# Refining a minibinder against a Cercospora protein

The target is the scytalone dehydratase-like domain-containing protein from Cercospora.

Target sequence: MAAPELPAYPSYNDVLGCQEALFEWAESFDSKNWKRLDDCLAPTLYVDYREVMGPDHMGPAAIWEAMPKQEFIDFSSSAGFLGNPRIQTQHFVGGCIKWKQTAEEDIEAHHQMRVAHARYKDDECKEVEHKGHVHGWAFTRYKKVGGVWKLAGVGPDLRWYEFDYSKIFG

Starting binder sequence: MSEEILRELFEIFRRFERGEIDADELRKELVKLLRKVPDPDLRRRIEAMLEAMEEKGKLTDKEVKILMFNFAFNVGILRREEERRQ

Predicted complex (target, then binder):
Amino acid sequence: MAAPELPAYPSYNDVLGCQEALFEWAESFDSKNWKRLDDCLAPTLYVDYREVMGPDHMGPAAIWEAMPKQEFIDFSSSAGFLGNPRIQTQHFVGGCIKWKQTAEEDIEAHHQMRVAHARYKDDECKEVEHKGHVHGWAFTRYKKVGGVWKLAGVGPDLRWYEFDYSKIFG
Amino acid sequence: MSEEILRELFEIFRRFERGEIDADELRKELVKLLRKVPDPDLRRRIEAMLEAMEEKGKLTDKEVKILMFNFAFNVGILRREEERRQ
């Protein structure tokens, strides 16, 4: 018995479902709404930070094959990252997204992404201390969970930086 | 940035992850390593991690892992910025 061949591109309704998860992820990060983030994530995520941490890094793993979503939320919401109230962001996702069906309930996407960052001098967020912007691409994965498409993987490829990006998070 | 020092530092991180050392031992190893670090950017990152560890007092393994993740993330940014400066 031969398995059916997957289509080259996902259906329109599946694309819309994946786009909703992607939108929720970006907005969750930018609004620091961690419950909203939890709602758009699959139970585990493929996380590939090799392009963030450098091609020759020798530290802890930069790839997690199946990171529990609570761990992903904990890293993202930490005081050393987006949980810092002095840091404000905007994640711009490019509208021309390349989609690929990889299994009946699995979809991958590749898209442009720009992220603006401002670090303020204190928690009152009235004076900007540093600004820094990243420009690049992202690879994302989606999995259908209980009939709803959820974000199931991230792999940012931050190709170049502008202004004081190295000063934003620390 | 010294590749040899980064390898030694991340081996200390791996020993913690493997349960061979605890958080107090990790802190002590980082203090020892700091004396050998010539690069000022890397020194600042190690000092920031040590300060965060001291500020919280007793840390859970989860909290240490988050600090190690933030450290690796920021070092990656620094290396990408060095590569960009021609």

All structures and binding outcomes here are computed predictions, not measurements.

## Step 1: Position 80

Aspartate goes in place of binder Arg80, which hydrogen-bonds to the target backbone at Glu51 and Leu158 and rests against Tyr161. Is this variant predicted to out-bind the starting design?

Result: No, it falls short. Asp80 hydrogen-bonds to target Tyr161, but the backbone bonds disappear, as does binder Arg84's bond to Tyr161. A short acid probably cannot replace a long hydrogen-bond donor beside acidic Glu51.

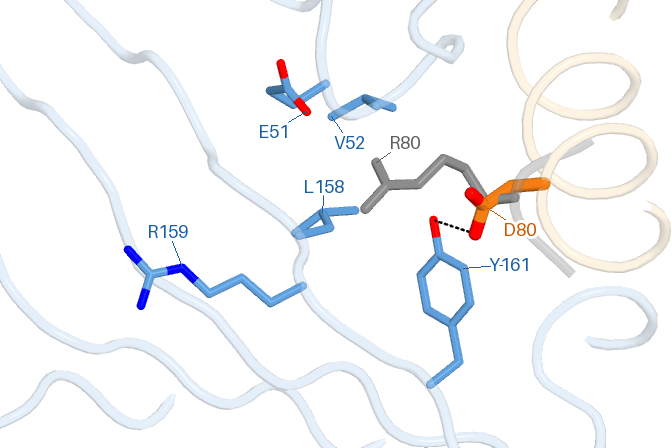
Aspartate (orange) in place of binder Arg80 (gray), with target Glu51, Leu158 and Tyr161 in blue. Each close-up shows one of several predicted models, with close polar atoms joined by dashes; the text goes by what most predictions agree on, which may be fewer bonds.

## Step 2: Position 81

Binder Glu81 touches target Tyr161 and hydrogen-bonds to the side chain and backbone of Ser166. What happens to predicted binding with proline in place of Glu81?

Result: It deteriorates sharply. Pro81 makes no lasting contact, and binder Asn70 and Phe73 also lose packing. Proline lacks a backbone amide hydrogen and may distort helix 4, the binder's main contact helix.

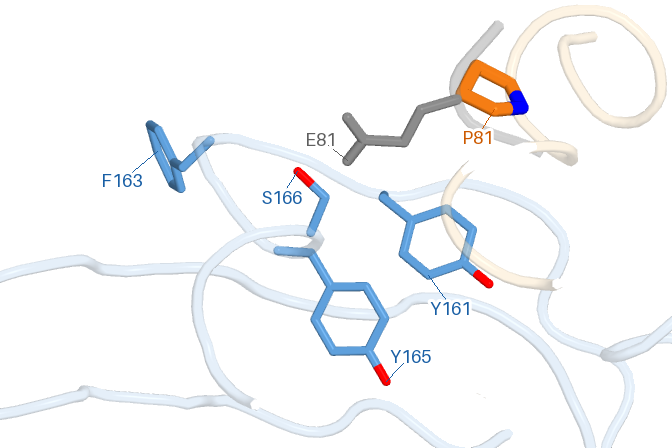
Proline in place of binder Glu81, with target Tyr161, Tyr165 and Ser166.

## Step 3: Position 10

Tyrosine goes in place of binder Phe10, a helix 1 residue that lies against target Met58, Gly59 and Pro60. Is this variant modelled as stronger or weaker than the running best?

Result: Stronger, and the swap is carried forward. Tyr10 keeps the same neighbors, while binder Ile77 gains contact with target Tyr161 and hydrogen bonds shift at binder Arg45 and Arg84. The local contacts do not explain the gain.

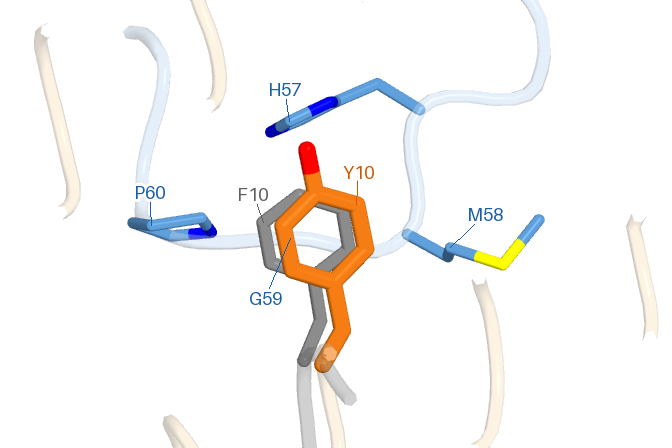
Tyrosine in place of binder Phe10, with target Met58, Gly59 and Pro60.

## Step 4: Position 84

Binder Arg84 now hydrogen-bonds to the backbone of target Arg159 and leans on Arg159 and Trp160. With glutamate in place of Arg84, is predicted binding increased, decreased or unchanged?

Result: Essentially unchanged, so Arg84 stays. Glu84 only grazes this target strand, suggesting that the arginine's contacts contribute little.

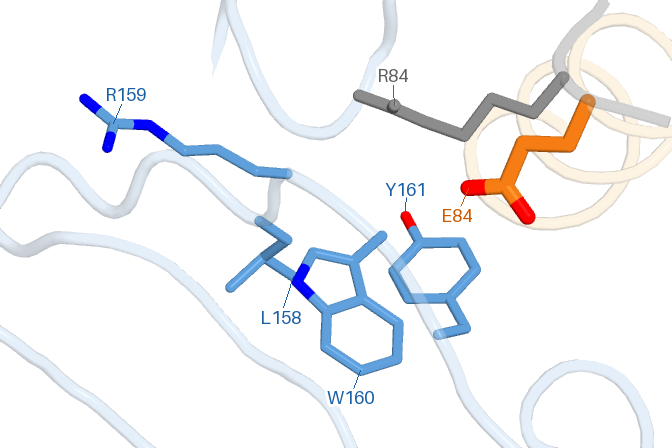
Glutamate in place of binder Arg84, with target Arg159, Trp160 and Tyr161.

## Step 5: Position 73

Tryptophan goes in place of binder Phe73, which sits among target Tyr49, Val52, Phe81 and Phe169. Would one expect this variant to bind less well than the running best?

Result: No, better binding is expected, and it becomes the running best. Trp73 adds contact with target Met53 and a hydrogen bond to Tyr165, although the Phe169 contact and some packing by binder Lys62 and Phe69 drop away. The larger ring probably fills this hydrophobic pocket better while offering an NH donor.

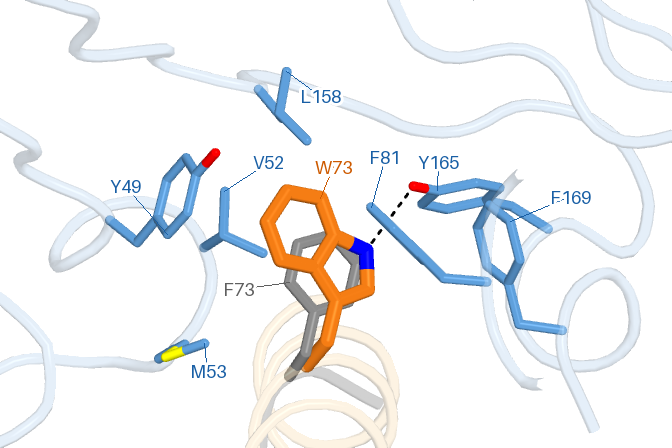
Tryptophan in place of binder Phe73, with target Tyr49, Val52, Met53, Phe81 and Tyr165.

## Step 6: Position 70

Glutamate goes in place of binder Asn70, which hydrogen-bonds to target Ser78 and touches Gly80. Can this variant out-bind the running best in the model?

Result: No, it ties, and Asn70 stays. Glu70 keeps those contacts and adds a hydrogen bond to the backbone of target Gly80. The cost of stripping water from a carboxylate may offset that bond.

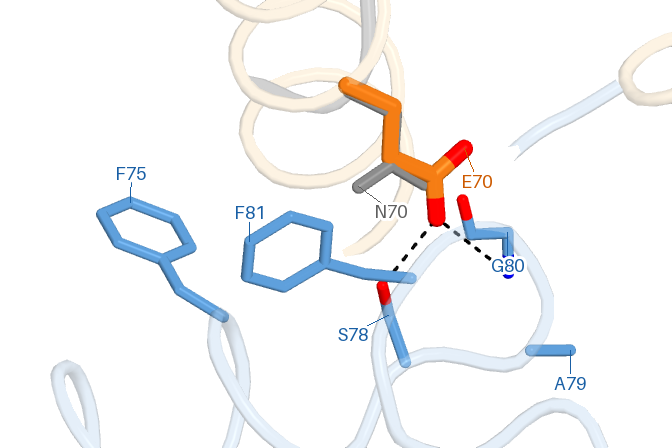
Glutamate in place of binder Asn70, with target Ser78, Ala79 and Gly80.

## Step 7: Position 72

Binder Ala72 rests against target Met53. What happens to computed binding with asparagine in place of Ala72?

Result: It stays about level, and the swap is not kept. Asn72 reaches target Pro60 as well as Met53, but a polar amide probably gains little from these nonpolar neighbors.

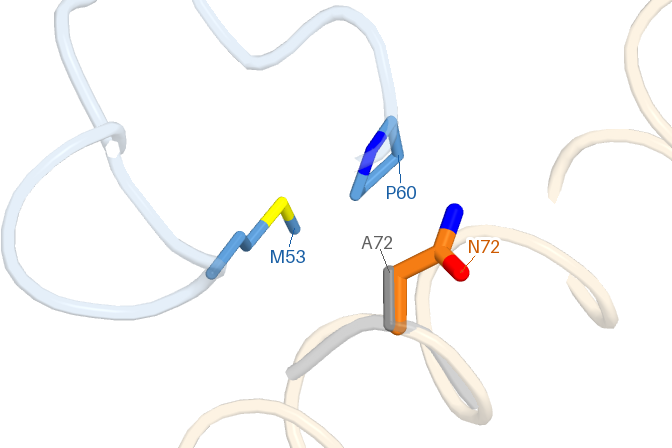
Asparagine in place of binder Ala72, with target Met53 and Pro60.

## Step 8: Positions 44 and 84

The binder takes valine in place of Arg44, which has no persistent target contact, and lysine in place of Arg84, which touches target Trp160. Is this variant predicted to be stronger or weaker than the running best?

Result: Neither, it is about on par, and both swaps are dropped. Val44 stays off the interface, Lys84 merely brushes target Arg159, and binder Asn74 gains contact with target Phe169. As in step 4, position 84 appears tolerant.

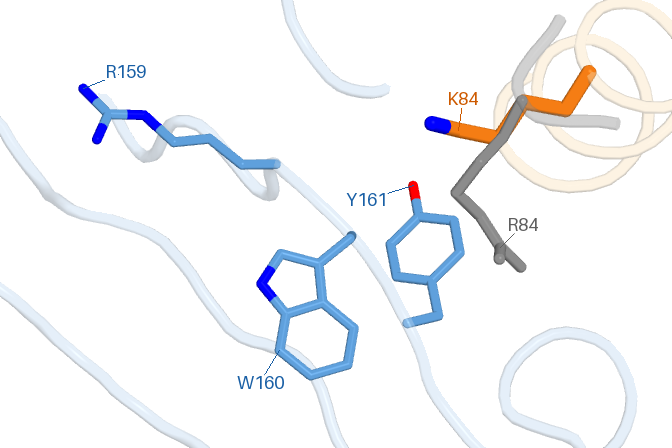
Lysine in place of binder Arg84, with target Arg159, Trp160 and Tyr161.

## Step 9: Positions 70 and 77

Binder Asn70 meets target Ser78 and Gly80, while binder Ile77 lies against target Tyr161, Tyr165 and Ser166. With glutamate in place of Asn70 and threonine in place of Ile77, is modelled binding increased, decreased or unchanged?

Result: About unchanged, so the running best stands. Glu70 again bonds to the backbone of target Gly80, and Thr77 keeps the tyrosines but loses Ser166. Since Glu70 alone also ties, threonine, branched like isoleucine, seems an adequate substitute.

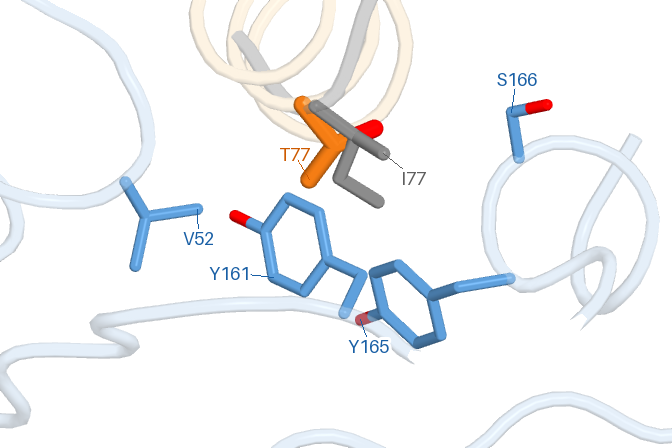
Threonine in place of binder Ile77, with target Tyr161, Tyr165 and Ser166.

## Step 10: Position 80

Lysine goes in place of binder Arg80, which currently bonds to the backbone of target Glu51 and touches Tyr161. Is this variant predicted to bind less well than the running best?

Result: No, comparable binding is predicted, and Arg80 stays. Lys80 preserves those contacts and also bonds to the backbone of target Leu158. Together with step 1, this suggests that the site favors a long, positively charged donor.

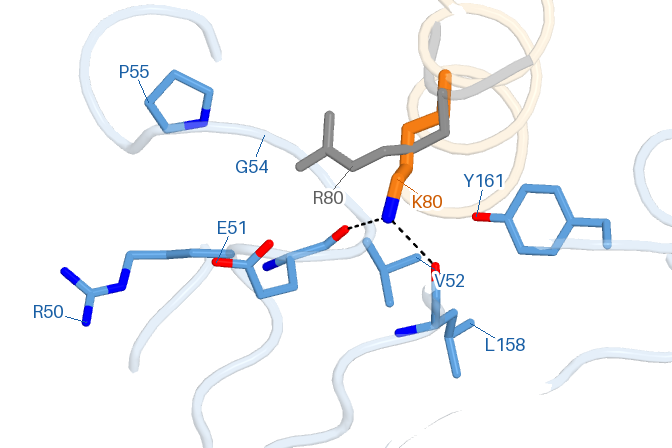
Lysine in place of binder Arg80, with target Glu51, Leu158 and Tyr161.

## Step 11: Positions 3 and 6

Binder helix 1 takes alanine in place of Glu3, which grazes target His57 and Met58, and tyrosine in place of Leu6, which grazes Met58. Is this variant predicted to out-bind the running best?

Result: No, it falls short. Neither new residue holds a target contact. On binder helix 4, some contacts appear, but Arg80 and Glu81 lose packing against target Tyr161, and Arg84 against Trp160. The binder may sit differently, though neither swap can be singled out.

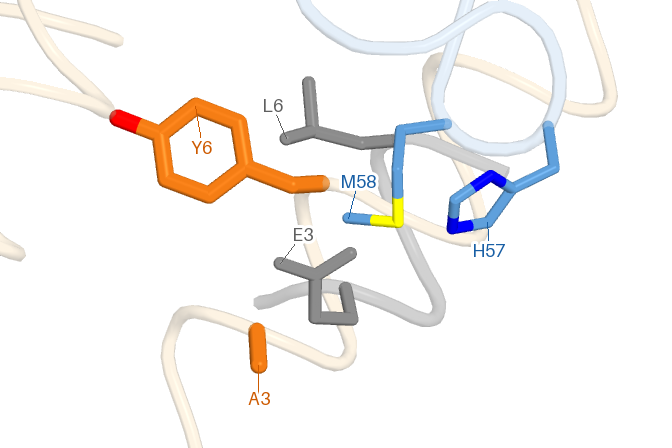
Alanine in place of binder Glu3 and tyrosine in place of Leu6, with target His57 and Met58.

## Step 12: Position 78

Binder Leu78 makes only glancing contact with target Ser166. What happens to predicted binding with valine in place of Leu78?

Result: It stays about level, and Leu78 remains. Val78 is just as marginal, so there is probably little packing to gain or lose.

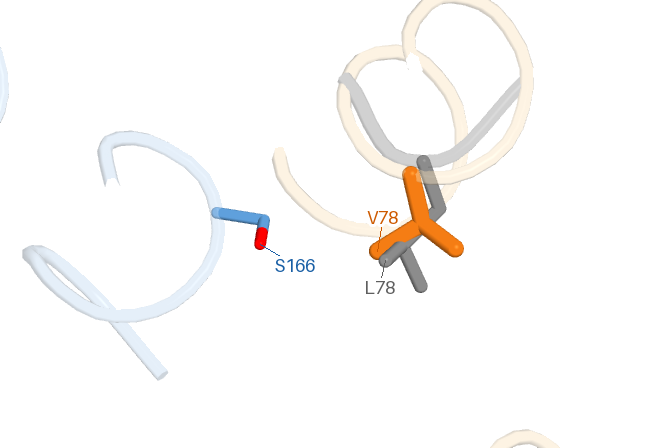
Valine in place of binder Leu78, with target Ser166.

## Step 13: Positions 49 and 70

The binder takes arginine in place of Met49, a helix 3 residue without stable target contact, and glutamate in place of Asn70, which meets target Ser78 and Gly80. Is this variant expected to be stronger or weaker than the running best?

Result: Stronger, and both swaps are carried forward. Arg49 reaches target Ala79, Gly80 and Gly170, and Glu70 bonds to the Gly80 backbone. Binder Tyr10 gains a bond to the backbone of target Met53 and contact with Ala61, while binder Arg45 meets target Lys167.

Because Glu70 alone ties, the gain points to Arg49, whose length probably extends the interface. Whether it needs Glu70 alongside it is untested.

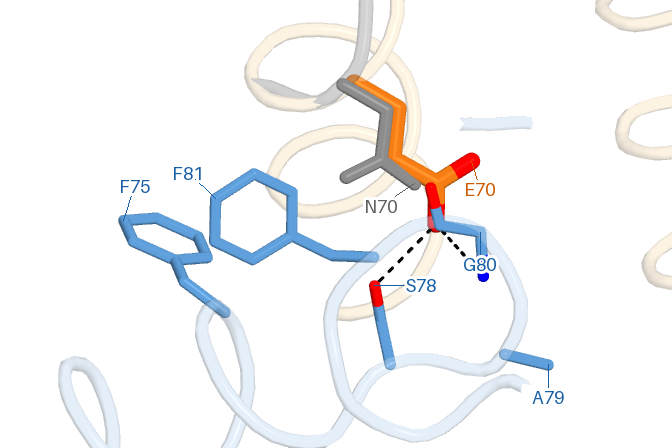
Glutamate in place of binder Asn70, with target Ser78, Ala79 and Gly80.

## Step 14: Positions 3 and 45

Binder Glu3 now hydrogen-bonds to target His57 and touches Met58. Binder Arg45 bonds to the target backbone at Ser166 and Phe169 and touches Lys167 and Gly170. With leucine in place of Glu3 and proline in place of Arg45, is computed binding increased, decreased or unchanged?

Result: Greatly decreased. Those hydrogen bonds vanish, leaving Leu3 against target Pro55 and Pro45 against Gly170. Binder Leu6 and Arg7 also let go of target Met58. Lost bonds and proline strain in helix 3 are plausible causes, but the swaps' effects cannot be separated.

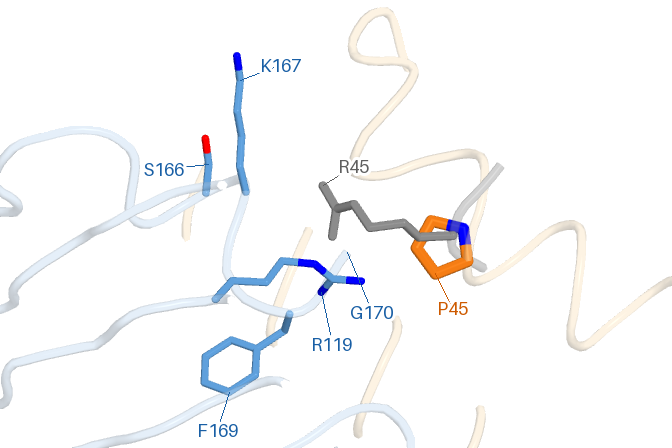
Proline in place of binder Arg45, with target Ser166, Lys167, Phe169 and Gly170.

## Step 15: Positions 66 and 70

The binder takes tyrosine in place of Ile66, which rests on target Phe75, and histidine in place of Glu70, which bonds to target Ser78 and the Gly80 backbone. Is this variant expected to bind less well than the running best?

Result: Yes, far weaker binding is predicted. Tyr66 keeps target Phe75, reaches Ser78 and bonds to Asp74. His70 keeps the Ser78 bond and touches target Phe81, but loses the Gly80 bond. Binder Arg7, Arg49 and Arg79 also lose contacts. The bulkier rings may crowd the interface, and either swap could be responsible.

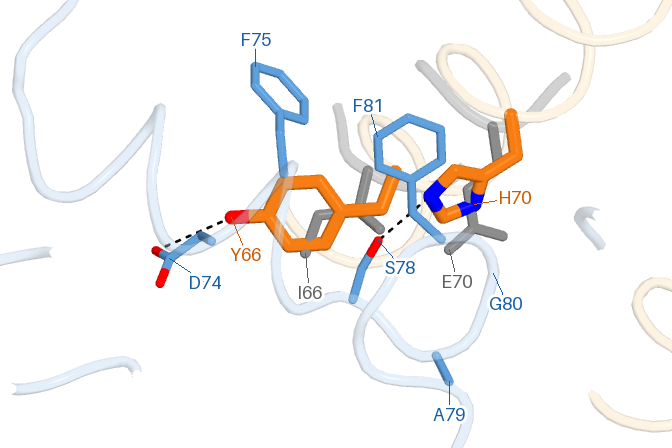
Tyrosine in place of binder Ile66 and histidine in place of Glu70, with target Asp74, Phe75, Ser78 and Gly80.

## The overall best design

The design from step 13 is predicted to bind far better than the start, with a confidently modelled interface. Its swaps give the binder Tyr10, Arg49, Glu70 and Trp73.

Final sequence: MSEEILRELYEIFRRFERGEIDADELRKELVKLLRKVPDPDLRRRIEARLEAMEEKGKLTDKEVKILMFEFAWNVGILRREEERRQ

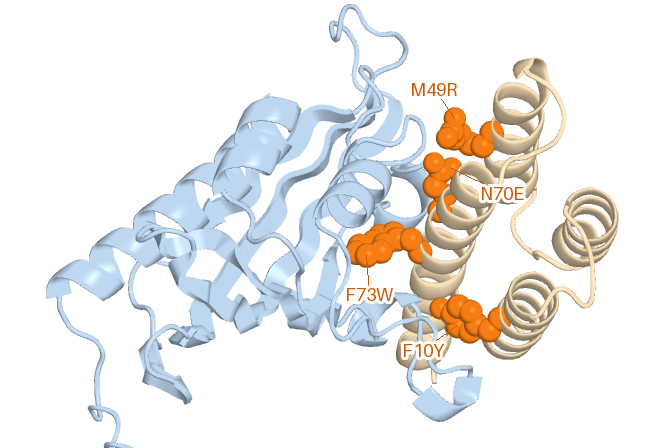
The final complex, with the target pale blue, the binder pale orange and the changed side chains as orange spheres.

## What this target wants from a binder

The predictions favor a hydrophobic face on binder helix 4, with Ile66, Phe69 and Trp73 covering the target patch around Tyr49, Met53, Phe75 and Phe81. Aromatics that can also hydrogen-bond outperform phenylalanine at binder positions 73 (tryptophan) and 10 (tyrosine).

Around this core, the predictions favor long, positive side chains: arginine or lysine at binder position 80 near target Glu51, and arginine at 49, tested alongside Glu70, near the target's Gly80 loop. Binder Arg45 also holds the target's C-terminal backbone in the model. Binder positions 44, 72, 77, 78 and 84 tolerate the swaps tried.

The predictions disfavor aspartate at binder position 80 and proline at 81, as well as the pairs Ala3 with Tyr6, Leu3 with Pro45, and Tyr66 with His70. An extra contact or hydrogen bond does not by itself ensure better predicted binding.